The target, a bacterial protein-tyrosine-phosphatase: MKDFMKRFHILVVCTGNICRSPMAERMLQHFMPEHFKEIVTVSSAGTDALHGNQATAFAVQAMKLYGIDISDHRARRLNRSMVAEADLILAMEQYHLKIIRVMKLFAAGKAHLLNRFDNSRKPCGVPDPMGGGLDLYTESAKLIHNCLEGFYVYLEERIDA

The starting binder, a nanobody numbered sequentially along its chain: QVQLVESGGGLVQAGGSLTLSCVASGRSVRDFAMGWFRQAPGKEREFVAAIRGAVGLTNYADSVKGRFTISRDDAKNTVYLQMNSLKPEETAVYYCAANEDGGLGVLEEFYDYWGQGTQVTVSS

In silico complex, binder last:
Amino acid sequence: MKDFMKRFHILVVCTGNICRSPMAERMLQHFMPEHFKEIVTVSSAGTDALHGNQATAFAVQAMKLYGIDISDHRARRLNRSMVAEADLILAMEQYHLKIIRVMKLFAAGKAHLLNRFDNSRKPCGVPDPMGGGLDLYTESAKLIHNCLEGFYVYLEERIDA
Amino acid sequence: QVQLVESGGGLVQAGGSLTLSCVASGRSVRDFAMGWFRQAPGKEREFVAAIRGAVGLTNYADSVKGRFTISRDDAKNTVYLQMNSLKPEETAVYYCAANEDGGLGVLEEFYDYWGQGTQVTVSS
Repeated sequence: MKDFMKRFHILVVCTGNICRSPMAERMLQHFMPEHFKEIVTVSSAGTDALHGNQATAFAVQAMKLYGIDISDHRARRLNRSMVAEADLILAMEQYHLKIIRVMKLFAAGKAHLLNRFDNSRKPCGVPDPMGGGLDLYTESAKLIHNCLEGFYVYLEERIDA
Repeated sequence: QVQLVESGGGLVQAGGSLTLSCVASGRSVRDFAMGWFRQAPGKEREFVAAIRGAVGLTNYADSVKGRFTISRDDAKNTVYLQMNSLKPEETAVYYCAANEDGGLGVLEEFYDYWGQGTQVTVSS
């Protein structure tokens, strides 16, 4: 039996699934408008993730600035099934989009850079903070946070279609 | 320059409800992330809730989630905090704050402009 209230699944992709994509996944969940919470689900994966790895300590610290605890995150390696099952894919960099297209040819239509939704900046990706200090992680978290409003406007239009 | 003036504080019994208002002047609330903080006697000021944007993105402290609702009315340049099921521990001075950077962060250091506060007293 098909249900009108089919869930809409968003997959967030970075390289290691220990910095940027866990932060984005959990921000998207945390700030999700109430009317979407019953319909929309979010997960994340990394193109070169080591399965089971924890988020980095600096990612955990940066997210506490928003009152969000990601210490229970465990990394997942991106696979073709995840790409196929997602209704929408949000990537951190152009490199991630290339890998998604190689995995599934028609996935390009549902995959976007996250920071295209930040109307204050031209989209160039969310830079990888790995190897940097807490300041780079907090800047990455801020860049992700700044994308949320524009993304939820897009999501309203996308689901209504 | 933005000025923030809180009102609506008072005495309420535990389990009761109260609505706080924060009227902004000089600039529009649309230009900021608007937040509420509170300071109980002898304690540091702590985050309660914040709101930004036309979509109405919100953030809440875990201790108030589900009981408090932040909202805003851009036409009246006013932010509200609806507080339900109040507990005696929530006795505090409540402050309205504005973050010009627009983030919904929970640290008071992120907020650039502050009101003078309104007292809420919850009796047992």

The site was mostly helical. On the target, F31, L65, Y66 and Y152 offered greasy or aromatic surface, while H30, K142, H145 and E149 supplied polar and charged groups. The binder approached with its CDR2 and CDR3 loops. All structures and binding effects here were a prediction model's estimates, and none was measured.

The first mutant carried L107P, at a CDR3 leucine that rested against the target's L65. Next to the running best, then the starting design, it was predicted to bind about equally well. Proline kept the contact, suggesting that a compact nonpolar ring sufficed. The change was set aside.

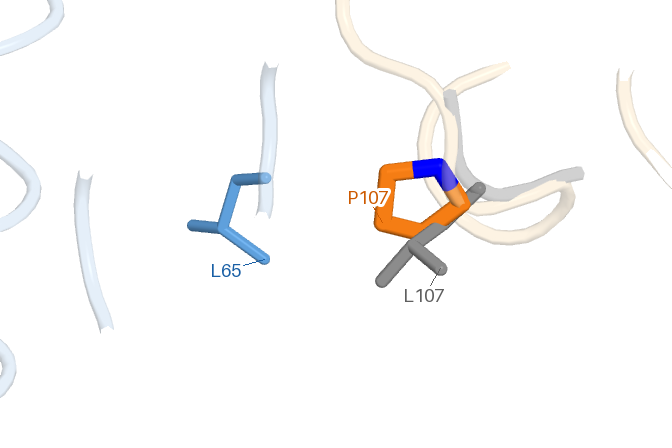
L107P beside the target's L65, with the old side chain gray, the new one orange and target residues blue. Here and below, any dashes link polar atoms that lie close in one sampled model; a bond that most other predictions lack is treated as absent in the text.

G53S, D101R and G102N came together. The glycines grazed the target's E149 and H145 respectively, and D101 formed a salt bridge with its K142. Introduced into the binder, the changes severely compromised predicted affinity. No reliable pose emerged. Arginine may have repelled K142, but its effect could not be separated from the others.

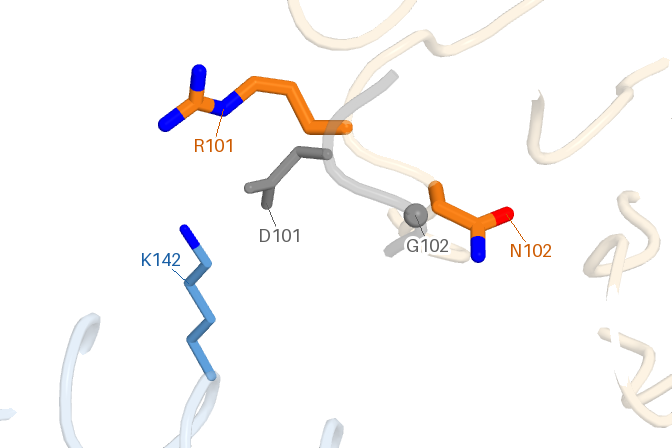
D101R and G102N, with the target's K142.

Consider D101S, L104I and F110Y. Besides the bridging aspartate, these replaced L104, which lay against the target's F31 and H145 and hydrogen-bonded to H145 through its backbone, and F110, which touched the target's L65. Computed affinity fell far below that of the running best. The binder could not be placed with confidence, and no single change could be blamed.

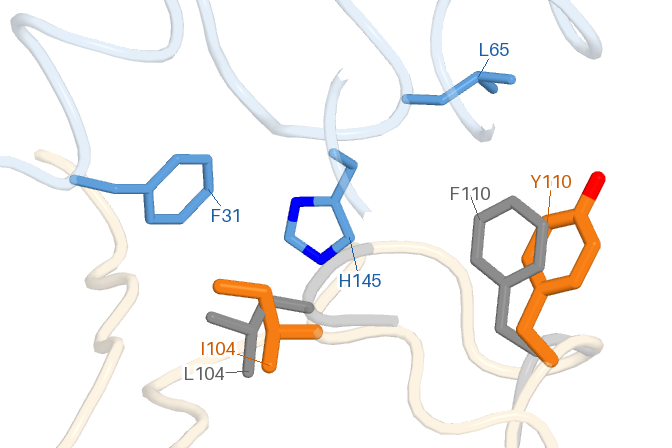
L104I and F110Y laid onto the earlier pose, with the target's F31, L65 and H145.

L104Y altered only the leucine lying against the target's F31 and H145. This mutant was predicted to bind far worse than the running best, and had no dependable pose. Tyrosine's long, rigid side chain probably did not fit the space that leucine filled.

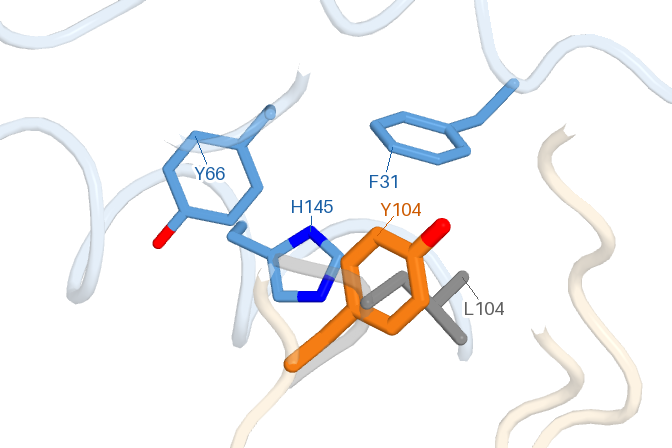
L104Y laid onto the earlier pose, with the target's F31, Y66 and H145.

G53P, T58R and F110Y replaced two CDR2 residues that brushed the target's E149 and F31, along with the phenylalanine on its L65. Together they gave a greatly weakened modelled affinity and an uncertain pose. Proline might have distorted CDR2, though the cause remained unresolved.

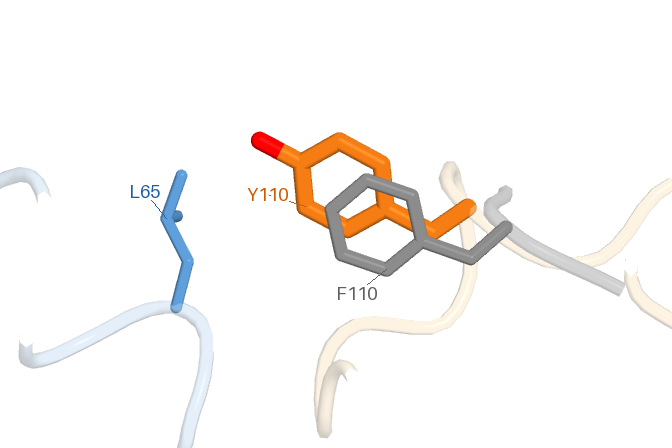
F110Y, with the target's L65.

R52E reversed the charge of a CDR2 arginine that formed a salt bridge with the target's E149. Relative to the running best, predicted affinity was sharply lowered. No trustworthy complex resulted, plausibly because two carboxylates now repelled each other.

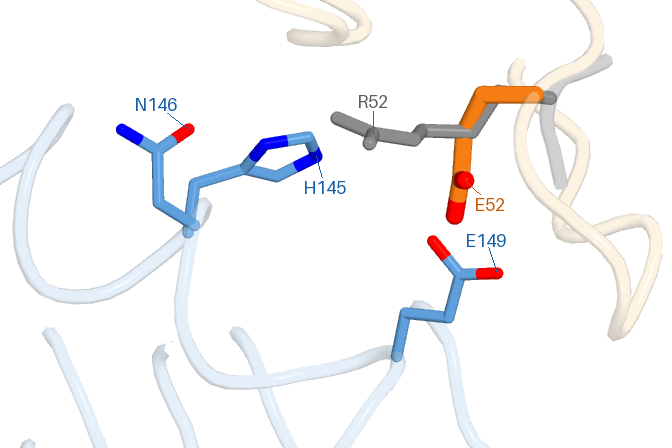
R52E, with the target's H145, N146 and E149.

T58F, D101Y and F110Y put aromatic rings where the binder had skimmed the target's F31, paired with its K142 and leaned on its L65. The mutant was expected to bind much worse than the running best. Its placement was unreliable, so the contacts offered no explanation.

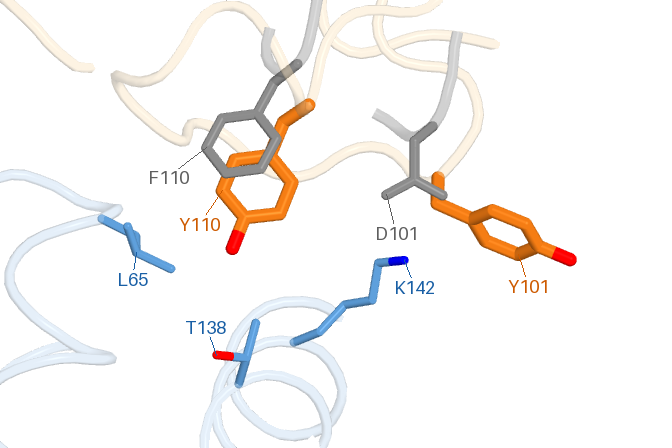
F110Y and D101Y, with the target's L65, T138 and K142.

Next came N59S, G102D and F110N. N59, in CDR2, touched the target's F31 and hydrogen-bonded to its H30 and the backbone of its Y66. G102 grazed the target's H145, and F110 covered its L65. Predicted affinity was heavily compromised, and no credible pose remained. Shortening N59 or putting a polar amide against a leucine could each have been costly.

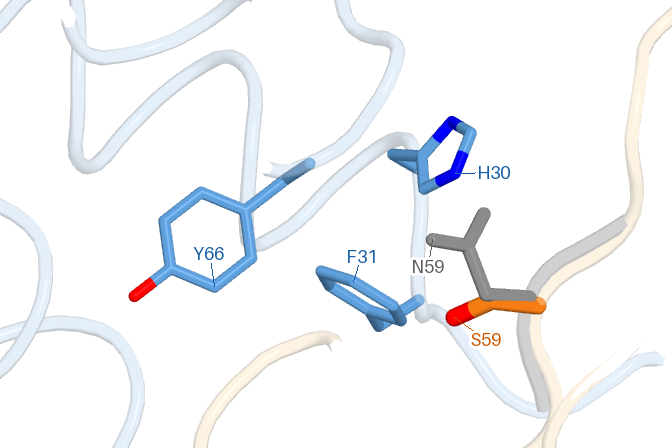
N59S laid onto the earlier pose, with the target's H30, F31 and Y66.

Consider V55S, at a CDR2 valine that sat against the target's E149. Computed affinity was lowered relative to the running best. Yet serine kept that contact and hydrogen-bonded to E149 through both backbone and side chain, while the binder's R52 gained a hydrogen bond to the target's H145. Such bonds must repay the cost of displacing water, and nonpolar surface was probably worth more here.

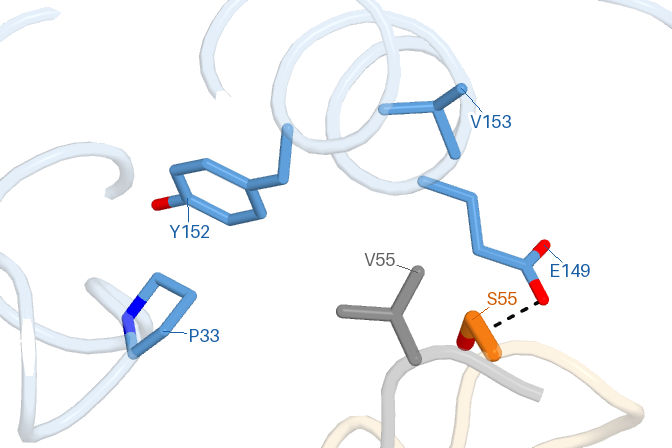
V55S, with the target's P33, E149, Y152 and V153.

T58E added a negative charge where threonine had only skirted the target's F31. The mutant was predicted to bind about as well as the running best. Glutamate stayed just as peripheral, presumably exposed to solvent, and was not retained.

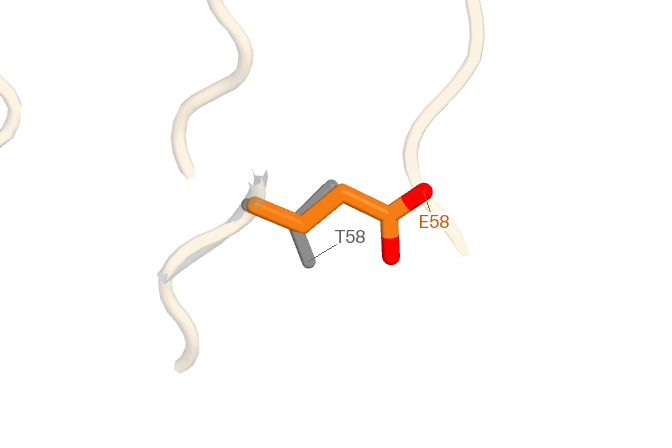
T58E, with no target residue near enough to be drawn.

G53Y, G103L and L104Y enlarged two glycines, marginally in contact with the target's E149 and H145, and the leucine against its F31 and H145. The combination badly compromised modelled affinity and left the pose undetermined. L104Y had done the same alone, so little could be inferred about its companions.

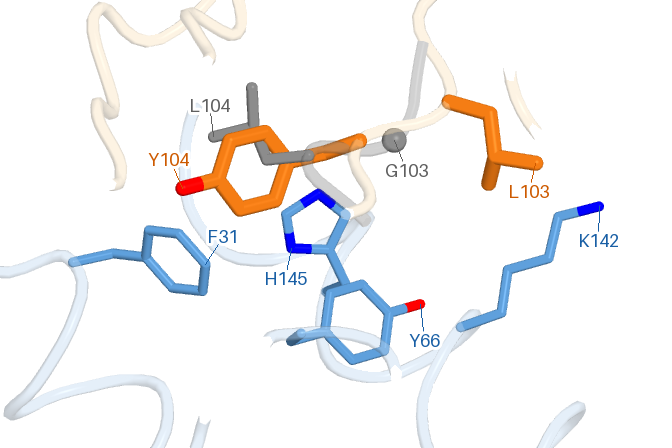
L104Y and G103L laid onto the earlier pose, with the target's F31, Y66, K142 and H145.

G103L was then made by itself, at the CDR3 glycine that just reached the target's H145. Predicted affinity was raised, and this mutant became the running best. Leucine settled against the target's K142 and H145, probably covering surface that glycine had left bare. The gain came although the binder's D101 lost its salt bridge and L104 no longer nestled against H145. The binder's framework K65 also moved away from the target's like-charged K37.

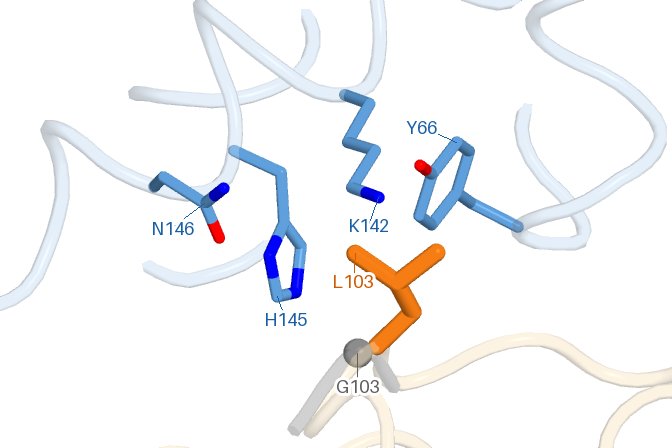
G103L, with the target's Y66, K142, H145 and N146.

On this background came A54L, N59S and L107I. A54 now only brushed the target's E149, N59 engaged its H30, F31 and Y66, and L107 touched its L65. The mutant was predicted to bind far worse than the running best. L54 made a backbone hydrogen bond to E149 and I107 stayed on L65, but S59 kept only the bond to H30. Serine's shorter reach was a likely cause, though it was never tested alone.

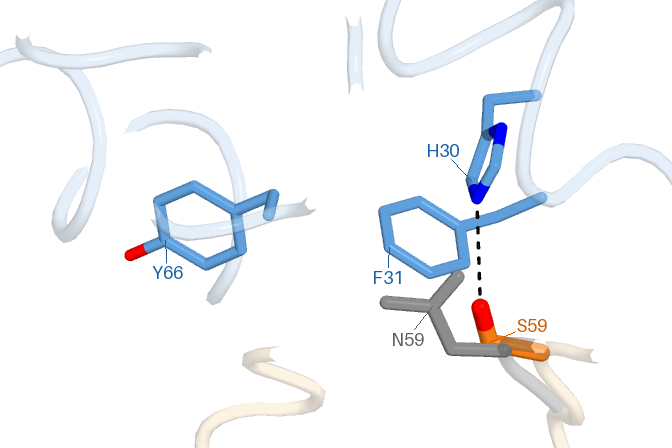
N59S, with the target's H30, F31 and Y66.

L104T replaced the leucine that still lay against the target's F31 and bonded to its H145 through the backbone. It gave a computed affinity that was greatly reduced. Threonine hydrogen-bonded to H145 but lost F31, which the binder's L57 now touched. With tyrosine also disfavored, the position seemed to require leucine's size and shape as well as its nonpolar character.

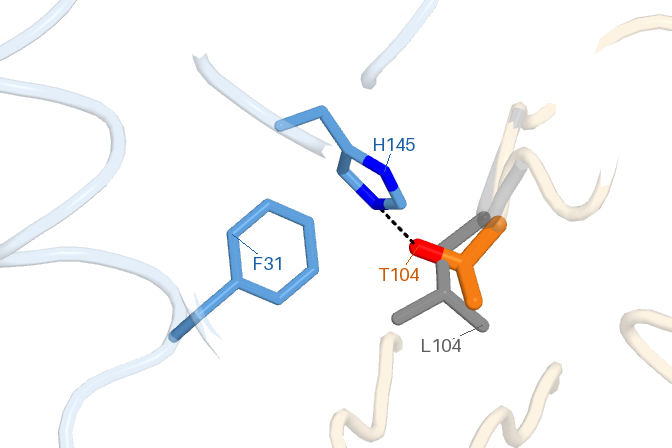
L104T, with the target's F31 and H145.

Consider V55L, where valine by now made only glancing contact with the target's E149 and V153. Predicted affinity rose above that of the running best, and the change was kept. Leucine fitted against the target's E149, Y152 and V153, and its backbone hydrogen-bonded to E149. Set beside the serine mutant, this suggested that the patch rewarded hydrophobic reach.

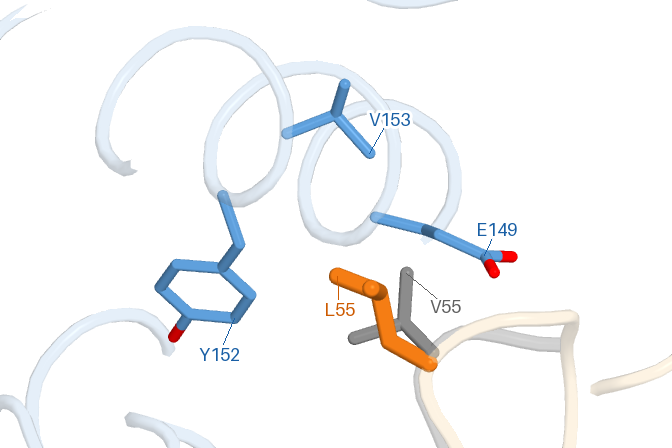
V55L, with the target's E149, Y152 and V153.

R52V, G105L and L107P were added together. R52 bridged to the target's E149, G105 hovered at the edge of its L65 and Y66, and L107 touched L65. The mutant was predicted to bind better than the running best and replaced it. V52 gave up the salt bridge and merely grazed the target's H145, L105 lay across L65 and Y66, and P107 stayed on L65. Elsewhere the binder's D101 regained the target's K142, while L57 lost E149 and V106 lost G67. Burial of L105 was a plausible source of the gain, but was not isolated. The R52 bridge appeared dispensable here, supporting repulsion as the explanation for R52E.

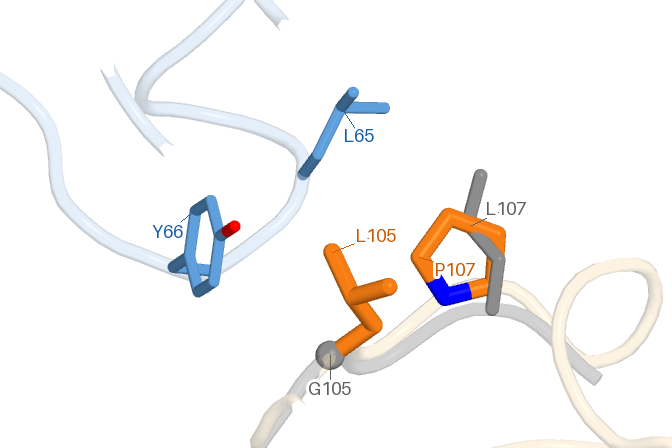
G105L and L107P, with the target's L65 and Y66.

This design was the best overall, carrying R52V, V55L, G103L, G105L and L107P. It had a confidently modelled interface and far stronger predicted binding than the start.

Its sequence: QVQLVESGGGLVQAGGSLTLSCVASGRSVRDFAMGWFRQAPGKEREFVAAIVGALGLTNYADSVKGRFTISRDDAKNTVYLQMNSLKPEETAVYYCAANEDGLLLVPEEFYDYWGQGTQVTVSS

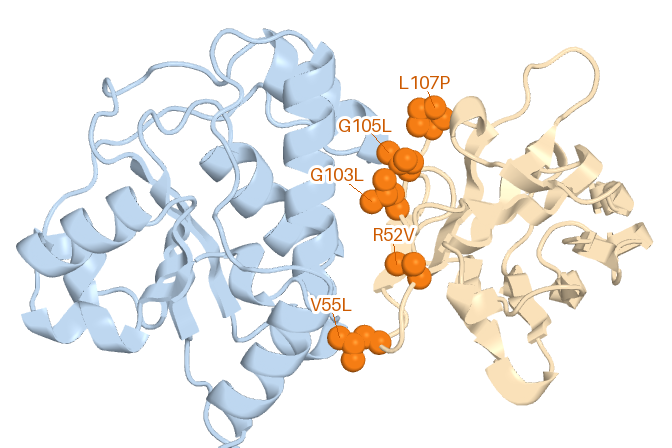
The final complex, with the target pale blue, the binder pale orange and side chains that differ from the start as orange spheres.

Against this target, the predictions favored nonpolar coverage supported by backbone hydrogen bonds. The clearest preferences were for leucine at binder position 55, against the target's E149, Y152 and V153; at 103, against its K142 and H145; and at 104, against its F31 and H145. The binder's L105, V106 and F110 covered the target's L65, with either leucine or proline tolerated at 107, while L57 rested on the target's Y152. The binder's N59, linking the target's H30, F31 and Y66, seemed worth preserving, and D101 suited the target's K142, although neither was changed alone. The predictions disfavored glutamate at 52, serine at 55, and tyrosine or threonine at 104, and new polar contacts did not compensate for lost hydrophobic fit.